# Side-chain swaps in a minibinder against ribosomal protein S8

The target is 30S ribosomal protein S8 from the DPANN group.

Target sequence: MDTLANSLNSLKIAEKMKKKNTAIKPASKLLGAVLNIFKEEGYIQGFDAKPESNEYVVSLKGSINECGAIKPRFAVKKDAWERYELRYLPAREIGTLVVATSQGLMPHEKAKEKGLGGRLICFIY

Starting binder sequence: SEEFRRRLAEFKRRKEEEGARMFDAAEDEYARKLAELKRRMAEEGGATEEEVEEEGEALFDEIFGRYFAELEAVVERLKAELRQ

This is the structural model for those sequences.
Amino acid sequence: MDTLANSLNSLKIAEKMKKKNTAIKPASKLLGAVLNIFKEEGYIQGFDAKPESNEYVVSLKGSINECGAIKPRFAVKKDAWERYELRYLPAREIGTLVVATSQGLMPHEKAKEKGLGGRLICFIY
Amino acid sequence: SEEFRRRLAEFKRRKEEEGARMFDAAEDEYARKLAELKRRMAEEGGATEEEVEEEGEALFDEIFGRYFAELEAVVERLKAELRQ
Repeated sequence: MDTLANSLNSLKIAEKMKKKNTAIKPASKLLGAVLNIFKEEGYIQGFDAKPESNEYVVSLKGSINECGAIKPRFAVKKDAWERYELRYLPAREIGTLVVATSQGLMPHEKAKEKGLGGRLICFIY
Repeated sequence: SEEFRRRLAEFKRRKEEEGARMFDAAEDEYARKLAELKRRMAEEGGATEEEVEEEGEALFDEIFGRYFAELEAVVERLKAELRQ
């Protein structure tokens, strides 16, 4: 079973092993959207798609302490973000919840600014 | 300019409308297919709670992954229209 949870666990393990880069399968559209947010939030240096092998090659920079999928995919109302920040992130204003909203996949702080609710996807810090 | 501000407001409106429609459709598809998945696995009688959860996660990832890719394409099309 190829899921986001398995992919993020592989990413976490590669970071703990201090690898400079790692290949993650499969190159799903959801994983790609998540990796783009990780890049924009400063947790990875970047990533490249390798369609021939159905994988992303992620360039690591040692900035990930922990990441993982959130189970279940909780639906969070626009004014209820703090409860989940406290549950999944180590401290206020540290780390990122990645959330699916009507305006796309985004960090939870951006969803808060836009007044959007959505579904929790994963966390990283 | 006033014309550009009008066109920008229309772009934002269309983006919000398309995004909301597509997100609702993805949610509806996920709810339907998740219920079908759970019913099928219960009828087979051998699935564990963990197996049901894993299948549900895979279903979510496929549907919402498609939604994000499609939304990105719509946004790029709308941006191109705005630049005209």

All structures and binding effects here are predicted rather than measured, and they may be mistaken.

## 1. Arg66Lys

Arg66, in the binder's second helix, has no lasting contact with the target. With lysine there, the design ranks worse than the start. The binder can no longer be placed reliably, which the contacts do not explain.

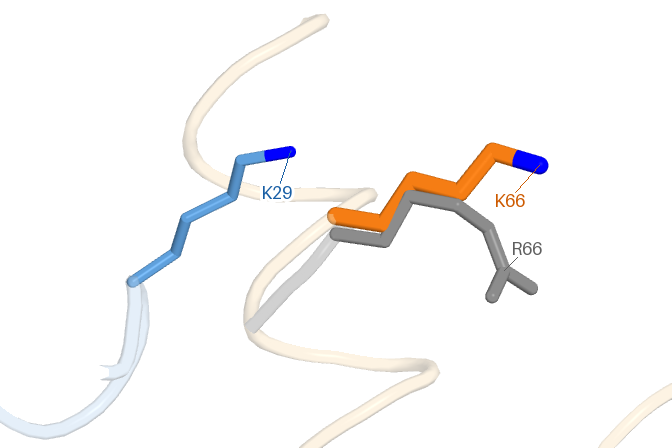
Arg66Lys near target Lys29, with the old side chain gray, the new one orange and target residues blue. Each close-up shows one of several predicted models, with close polar atoms joined by dashes; a bond that most other predictions lack is treated as absent in the text.

## 2. Gly19Asn + Asp61Trp

Gly19, in the first helix, grazes target Ser102, while Asp61, in the second, rests against target Leu30 and forms a salt bridge with Arg73. The predicted effect is strongly negative, and the binding mode becomes uncertain. Tryptophan cannot keep the salt bridge and asparagine may crowd Ser102, so either could be responsible.

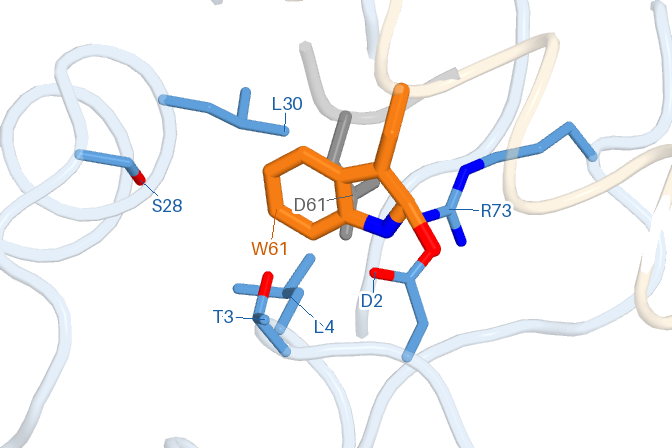
Asp61Trp with target residues including Asp2, Leu30 and Arg73.

## 3. Glu55Leu

Glu55, in the second helix, only brushes target Met1. The swap is predicted to be harmful. No dependable complex emerges, and so marginal a contact does not show why.

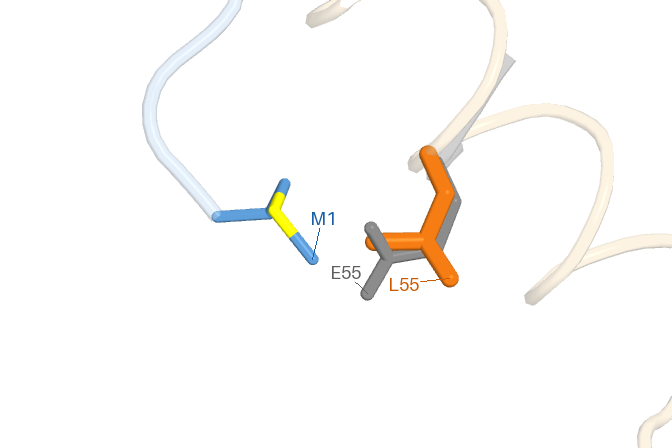
Glu55Leu beside target Met1.

## 4. Gly19Gln + Tyr67Met

Gly19 lies at the edge of target Ser102, and Tyr67, in the second helix, hydrogen-bonds to the backbone of target Thr101 and Ser102. This design ranks far worse, with no clear placement on the target. Added bulk at 19 or the loss of the ring at 67 might account for it.

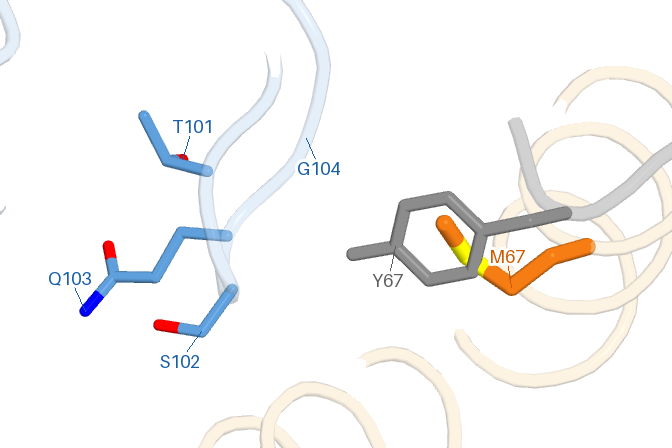
Tyr67Met beside the target loop from Thr101 to Gly104.

## 5. Phe68Leu

Phe68, in the second helix, sits against target Leu30, Ala100, Gly104 and Leu105. Leucine ranks far better and is carried forward. It keeps these contacts except Ala100, and binder Glu72 gains a salt bridge with target Lys29. A smaller hydrophobic side chain probably lets the helix settle more favorably on this largely nonpolar patch.

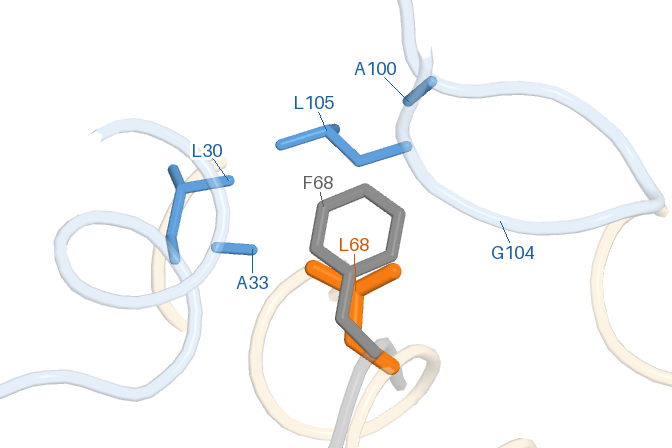
Phe68Leu among target Leu30, Ala33, Ala100, Gly104 and Leu105.

## 6. Gly19Asp

This swap alone replaces the glycine that skims target Ser102. It is predicted to be very harmful, leaving the binder's position unresolved. All three designs that replace Gly19 fare badly, suggesting little room for a side chain, although only polar ones are sampled.

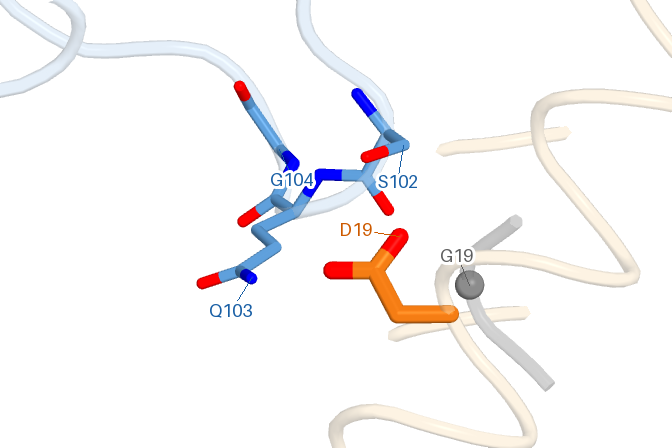
Gly19Asp near target Ser102, Gln103 and Gly104.

## 7. Glu57Ile

In the best design so far, Glu57 of the second helix touches target Thr3 and Arg73, hydrogen-bonds to the Ala5 backbone and forms salt bridges with Lys71 and Arg73. The predicted effect is positive, and the swap is kept.

Ile57 lies against target Asp2 and Lys71. Nonpolar contact with their carbon atoms, or one less negative charge near Asp2, may outweigh the lost polar bonds. The gain comes even though binder Asp61 now approaches the like-charged Asp2, Leu68 leaves target Leu30, and Glu27 loses its close packing with target Arg119.

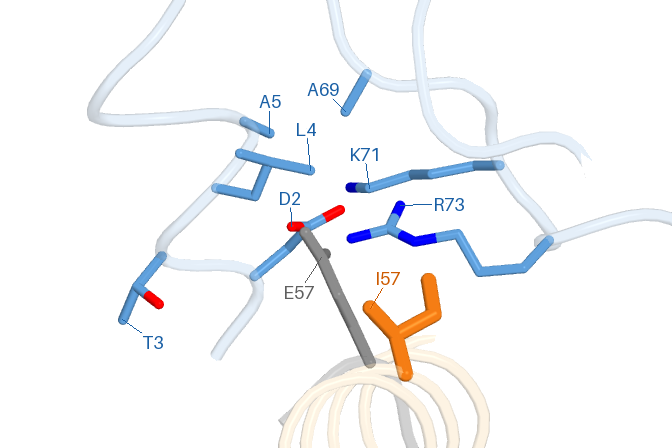
Glu57Ile with target residues including Asp2, Thr3, Ala5, Lys71 and Arg73.

## 8. Phe23Leu + Leu71Ser

Phe23, in the first helix, covers target Ala100, Thr101 and Ser102, and Leu71, in the second, leans on target Gln103. The pair ranks far worse than the best design so far and yields no trustworthy complex. Both swaps remove nonpolar surface from the same target loop, so their effects cannot be separated.

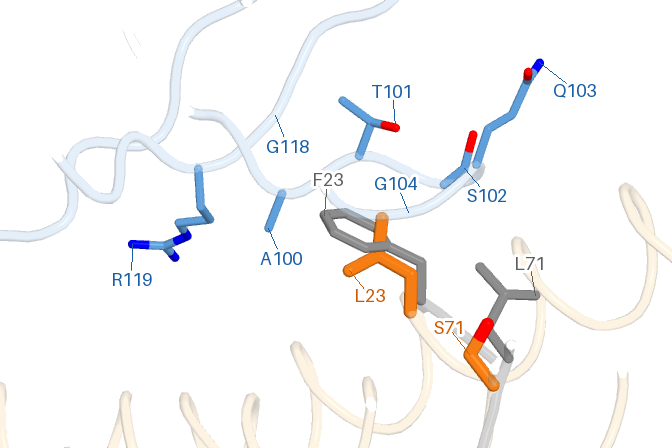
Phe23Leu + Leu71Ser around target Ala100 to Gly104, Gly118 and Arg119.

## 9. Glu27Asp

Glu27, in the first helix, forms a salt bridge with target Arg119. Shortening it is predicted to be harmless but no improvement, so glutamate stays. Aspartate preserves the bridge, and binder Leu68 touches target Leu30 again. Charge seems to matter more than length here.

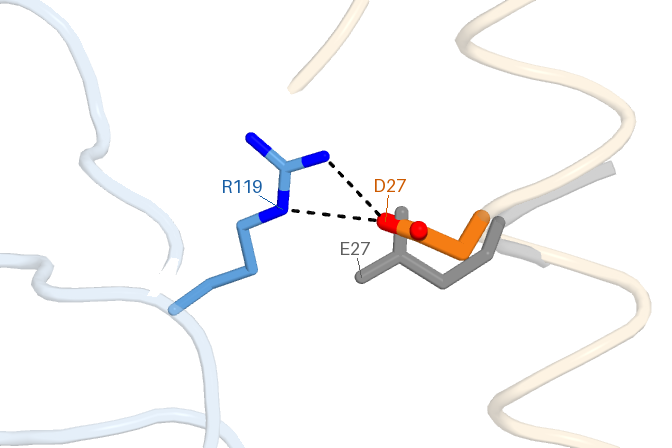
Glu27Asp facing target Arg119.

## 10. Phe23Tyr + Tyr67Phe

Phe23 contacts target Ala100, Thr101 and Ser102, while Tyr67 hydrogen-bonds to the backbone of the latter two. Exchanging the rings ranks better, and both swaps join Leu68 and Ile57 in the best design so far.

Tyr23 lies on target Thr101 and Ser102, Phe67 rests on Ser102, and Leu68 regains target Leu30. The hydrogen bonds from 67 thus appear dispensable when both rings cover the loop, but neither swap can be credited alone.

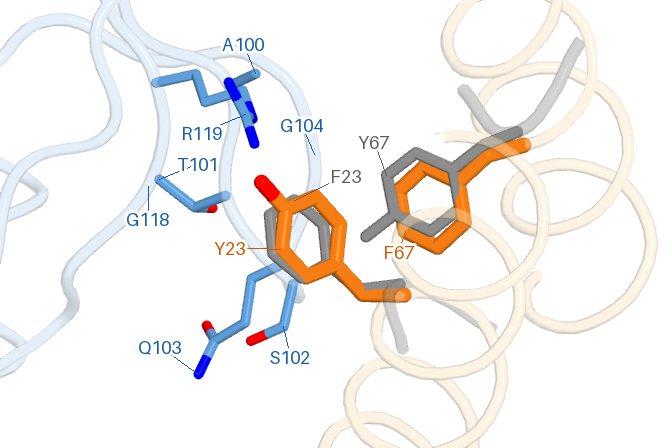
Phe23Tyr + Tyr67Phe around target Ala100 to Gly104, Gly118 and Arg119.

## 11. Glu53Ser + Glu72Leu

In the second helix, Glu53 lightly touches target Lys71 and Pro72, and Glu72 pairs with target Lys29. Together the swaps have a strongly negative predicted effect.

Neither new residue holds a contact, and the binder shifts. Its Tyr30 parts from target Arg119, Glu54 from target Lys71, and Leu68 from target Leu30. Losing the Lys29 salt bridge is a plausible cause, though Ser53 may contribute.

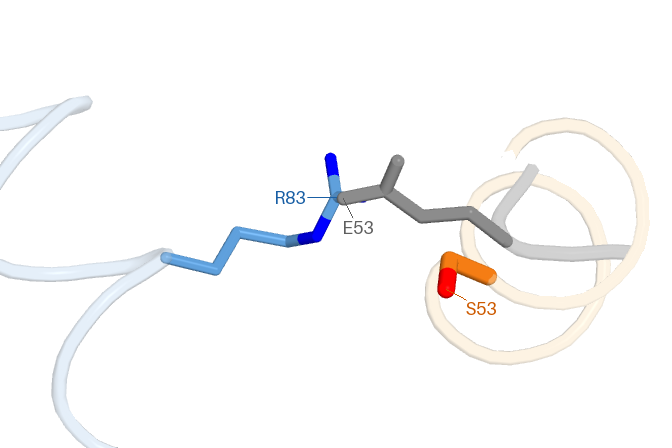
Glu53Ser with target Arg83, the earlier binder superposed on the new model.

## 12. Tyr23Ala

Tyr23 spans target Thr101 and Ser102. Cutting it back to alanine ranks far worse. Ala23 reaches only Ser102, and a new hydrogen bond from binder Glu54 to the target Asp2 backbone does not compensate. The loop probably needs the broad cover of a ring.

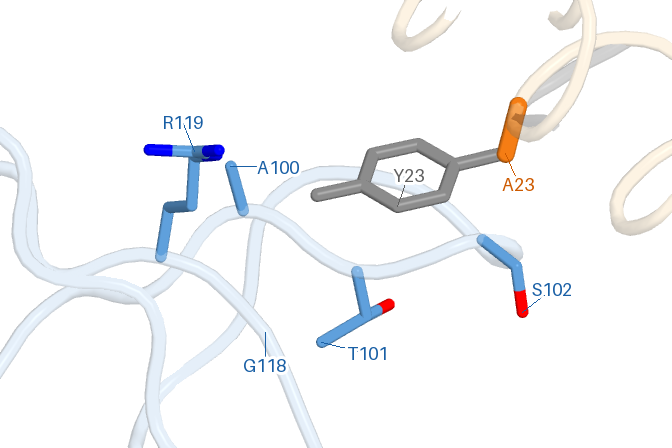
Tyr23Ala near target Ala100 to Ser102, Gly118 and Arg119.

## 13. Glu27Gly + Ile57Ala

Glu27 pairs with target Arg119, and Ile57 meets target Asp2 and Lys71. The combination is predicted to be harmful. Gly27 loses the salt bridge, whereas Ala57 keeps the same neighbors with less surface. Either loss could matter, as could glycine's tendency to loosen a helix.

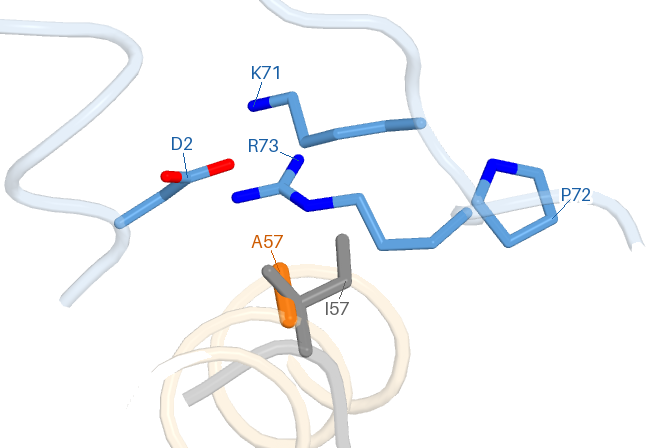
Ile57Ala among target Asp2, Lys71, Pro72 and Arg73.

## 14. Leu68Asp

Leu68 nestles against target Leu30 and Gly104. With aspartate, the predicted effect is severely negative and the docking becomes unreliable. A carboxylate on this patch would presumably shed water without gaining a good partner.

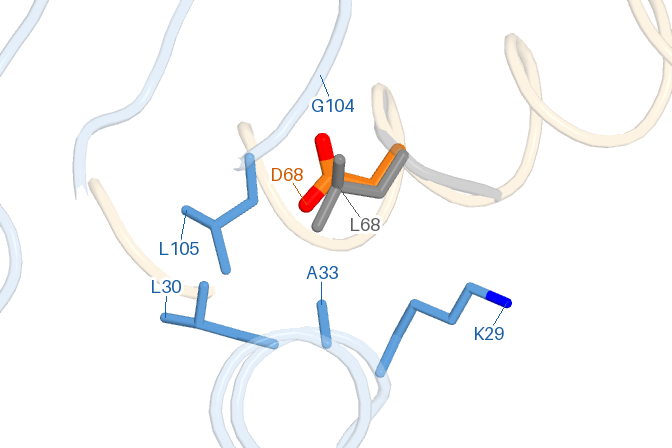
Leu68Asp superposed on the earlier complex, with target Lys29, Leu30, Ala33, Gly104 and Leu105.

## 15. Glu27Tyr

Glu27 again starts out paired with target Arg119. The tyrosine design ranks far worse and has no well-defined binding mode. Since aspartate is tolerated, the lost charge is a likely reason, perhaps compounded by the ring's bulk.

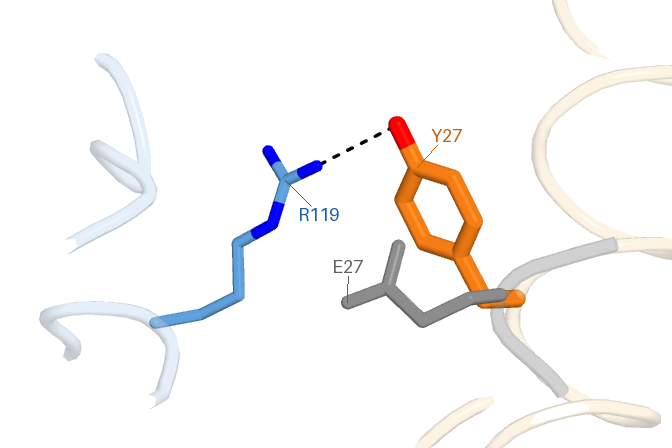
Glu27Tyr facing target Arg119.

## 16. Phe67Leu

Phe67 lies against target Ser102. Leucine is predicted to be highly harmful, and the binder's placement becomes doubtful. Tyrosine and phenylalanine both serve here, so a flat ring seems to offer something that hydrophobicity alone does not.

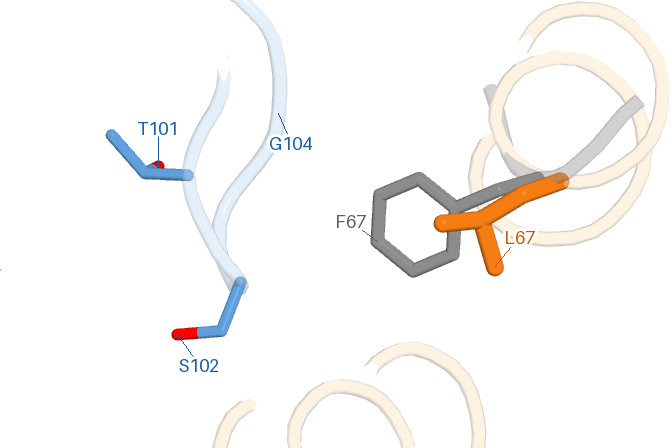
Phe67Leu superposed on the earlier complex, with target Thr101, Ser102 and Gly104.

## 17. Leu68Phe

This swap restores the original residue where Leu68 touches target Leu30 and Gly104. It ranks far worse than the best design so far. The ring also reaches target Ala100 and Leu105, but binder Glu72 loses target Lys29 and binder Tyr30 loses target Arg119. As design 5 suggested, extra bulk here appears to cost contacts elsewhere.

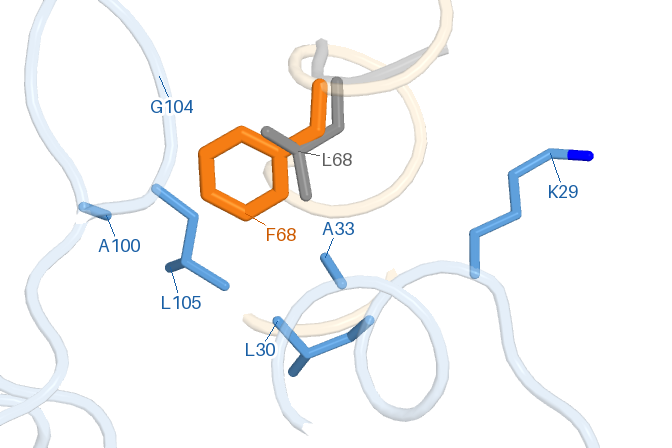
Leu68Phe among target Lys29, Leu30, Ala33, Ala100, Gly104 and Leu105.

## 18. Ala58Tyr

Ala58, in the second helix, makes glancing contact with target Met1. The predicted effect of tyrosine is negative. The larger side chain still only grazes Met1, and the contacts give no clear reason for the decline.

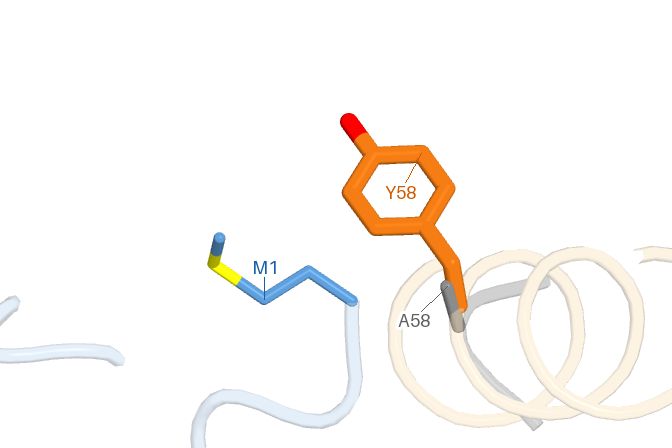
Ala58Tyr beside target Met1.

## What the predictions favor

The best overall is design 10, carrying Phe23Tyr + Glu57Ile + Tyr67Phe + Phe68Leu. It ranks far better than the start, and its interface is predicted with confidence.

Final binder sequence: SEEFRRRLAEFKRRKEEEGARMYDAAEDEYARKLAELKRRMAEEGGATEEEVEEEGIALFDEIFGRFLAELEAVVERLKAELRQ

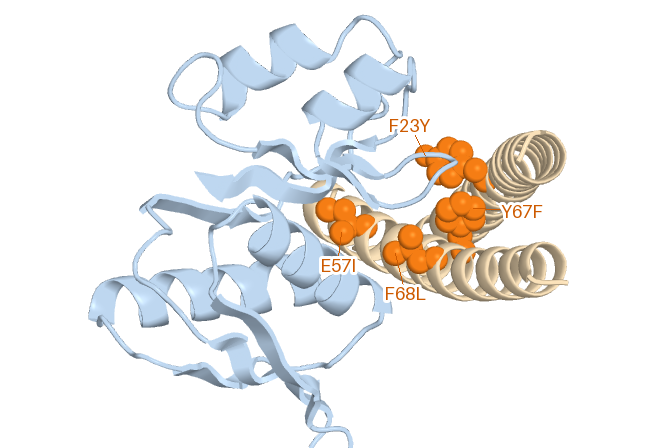
The final complex, with the target pale blue, the binder pale orange and side chains that differ from the start as orange spheres.

The predictions favor aromatic rings at binder positions 23 and 67, against the target's Thr101 and Ser102, with glycine retained at 19. They prefer leucine at 68, by target Leu30 and Gly104, and isoleucine over glutamate at 57, by target Asp2 and Lys71. Binder Tyr30, Phe60, Phe64, Ala69 and Leu71 supply further packing, though none is tested alone.

Around this packing, acidic binder residues meet basic target residues: 27 with Arg119, 54 with Lys71, 61 with Arg73 and 72 with Lys29. The evidence is clearest at 27, where either glutamate or aspartate suits.

The predictions argue against removing these charges, giving up either ring, adding a polar side chain at 19, or placing aspartate or phenylalanine at 68. Peripheral swaps also call for caution, since those tried at 55, 58 and 66 all rank worse despite little or no contact with the target.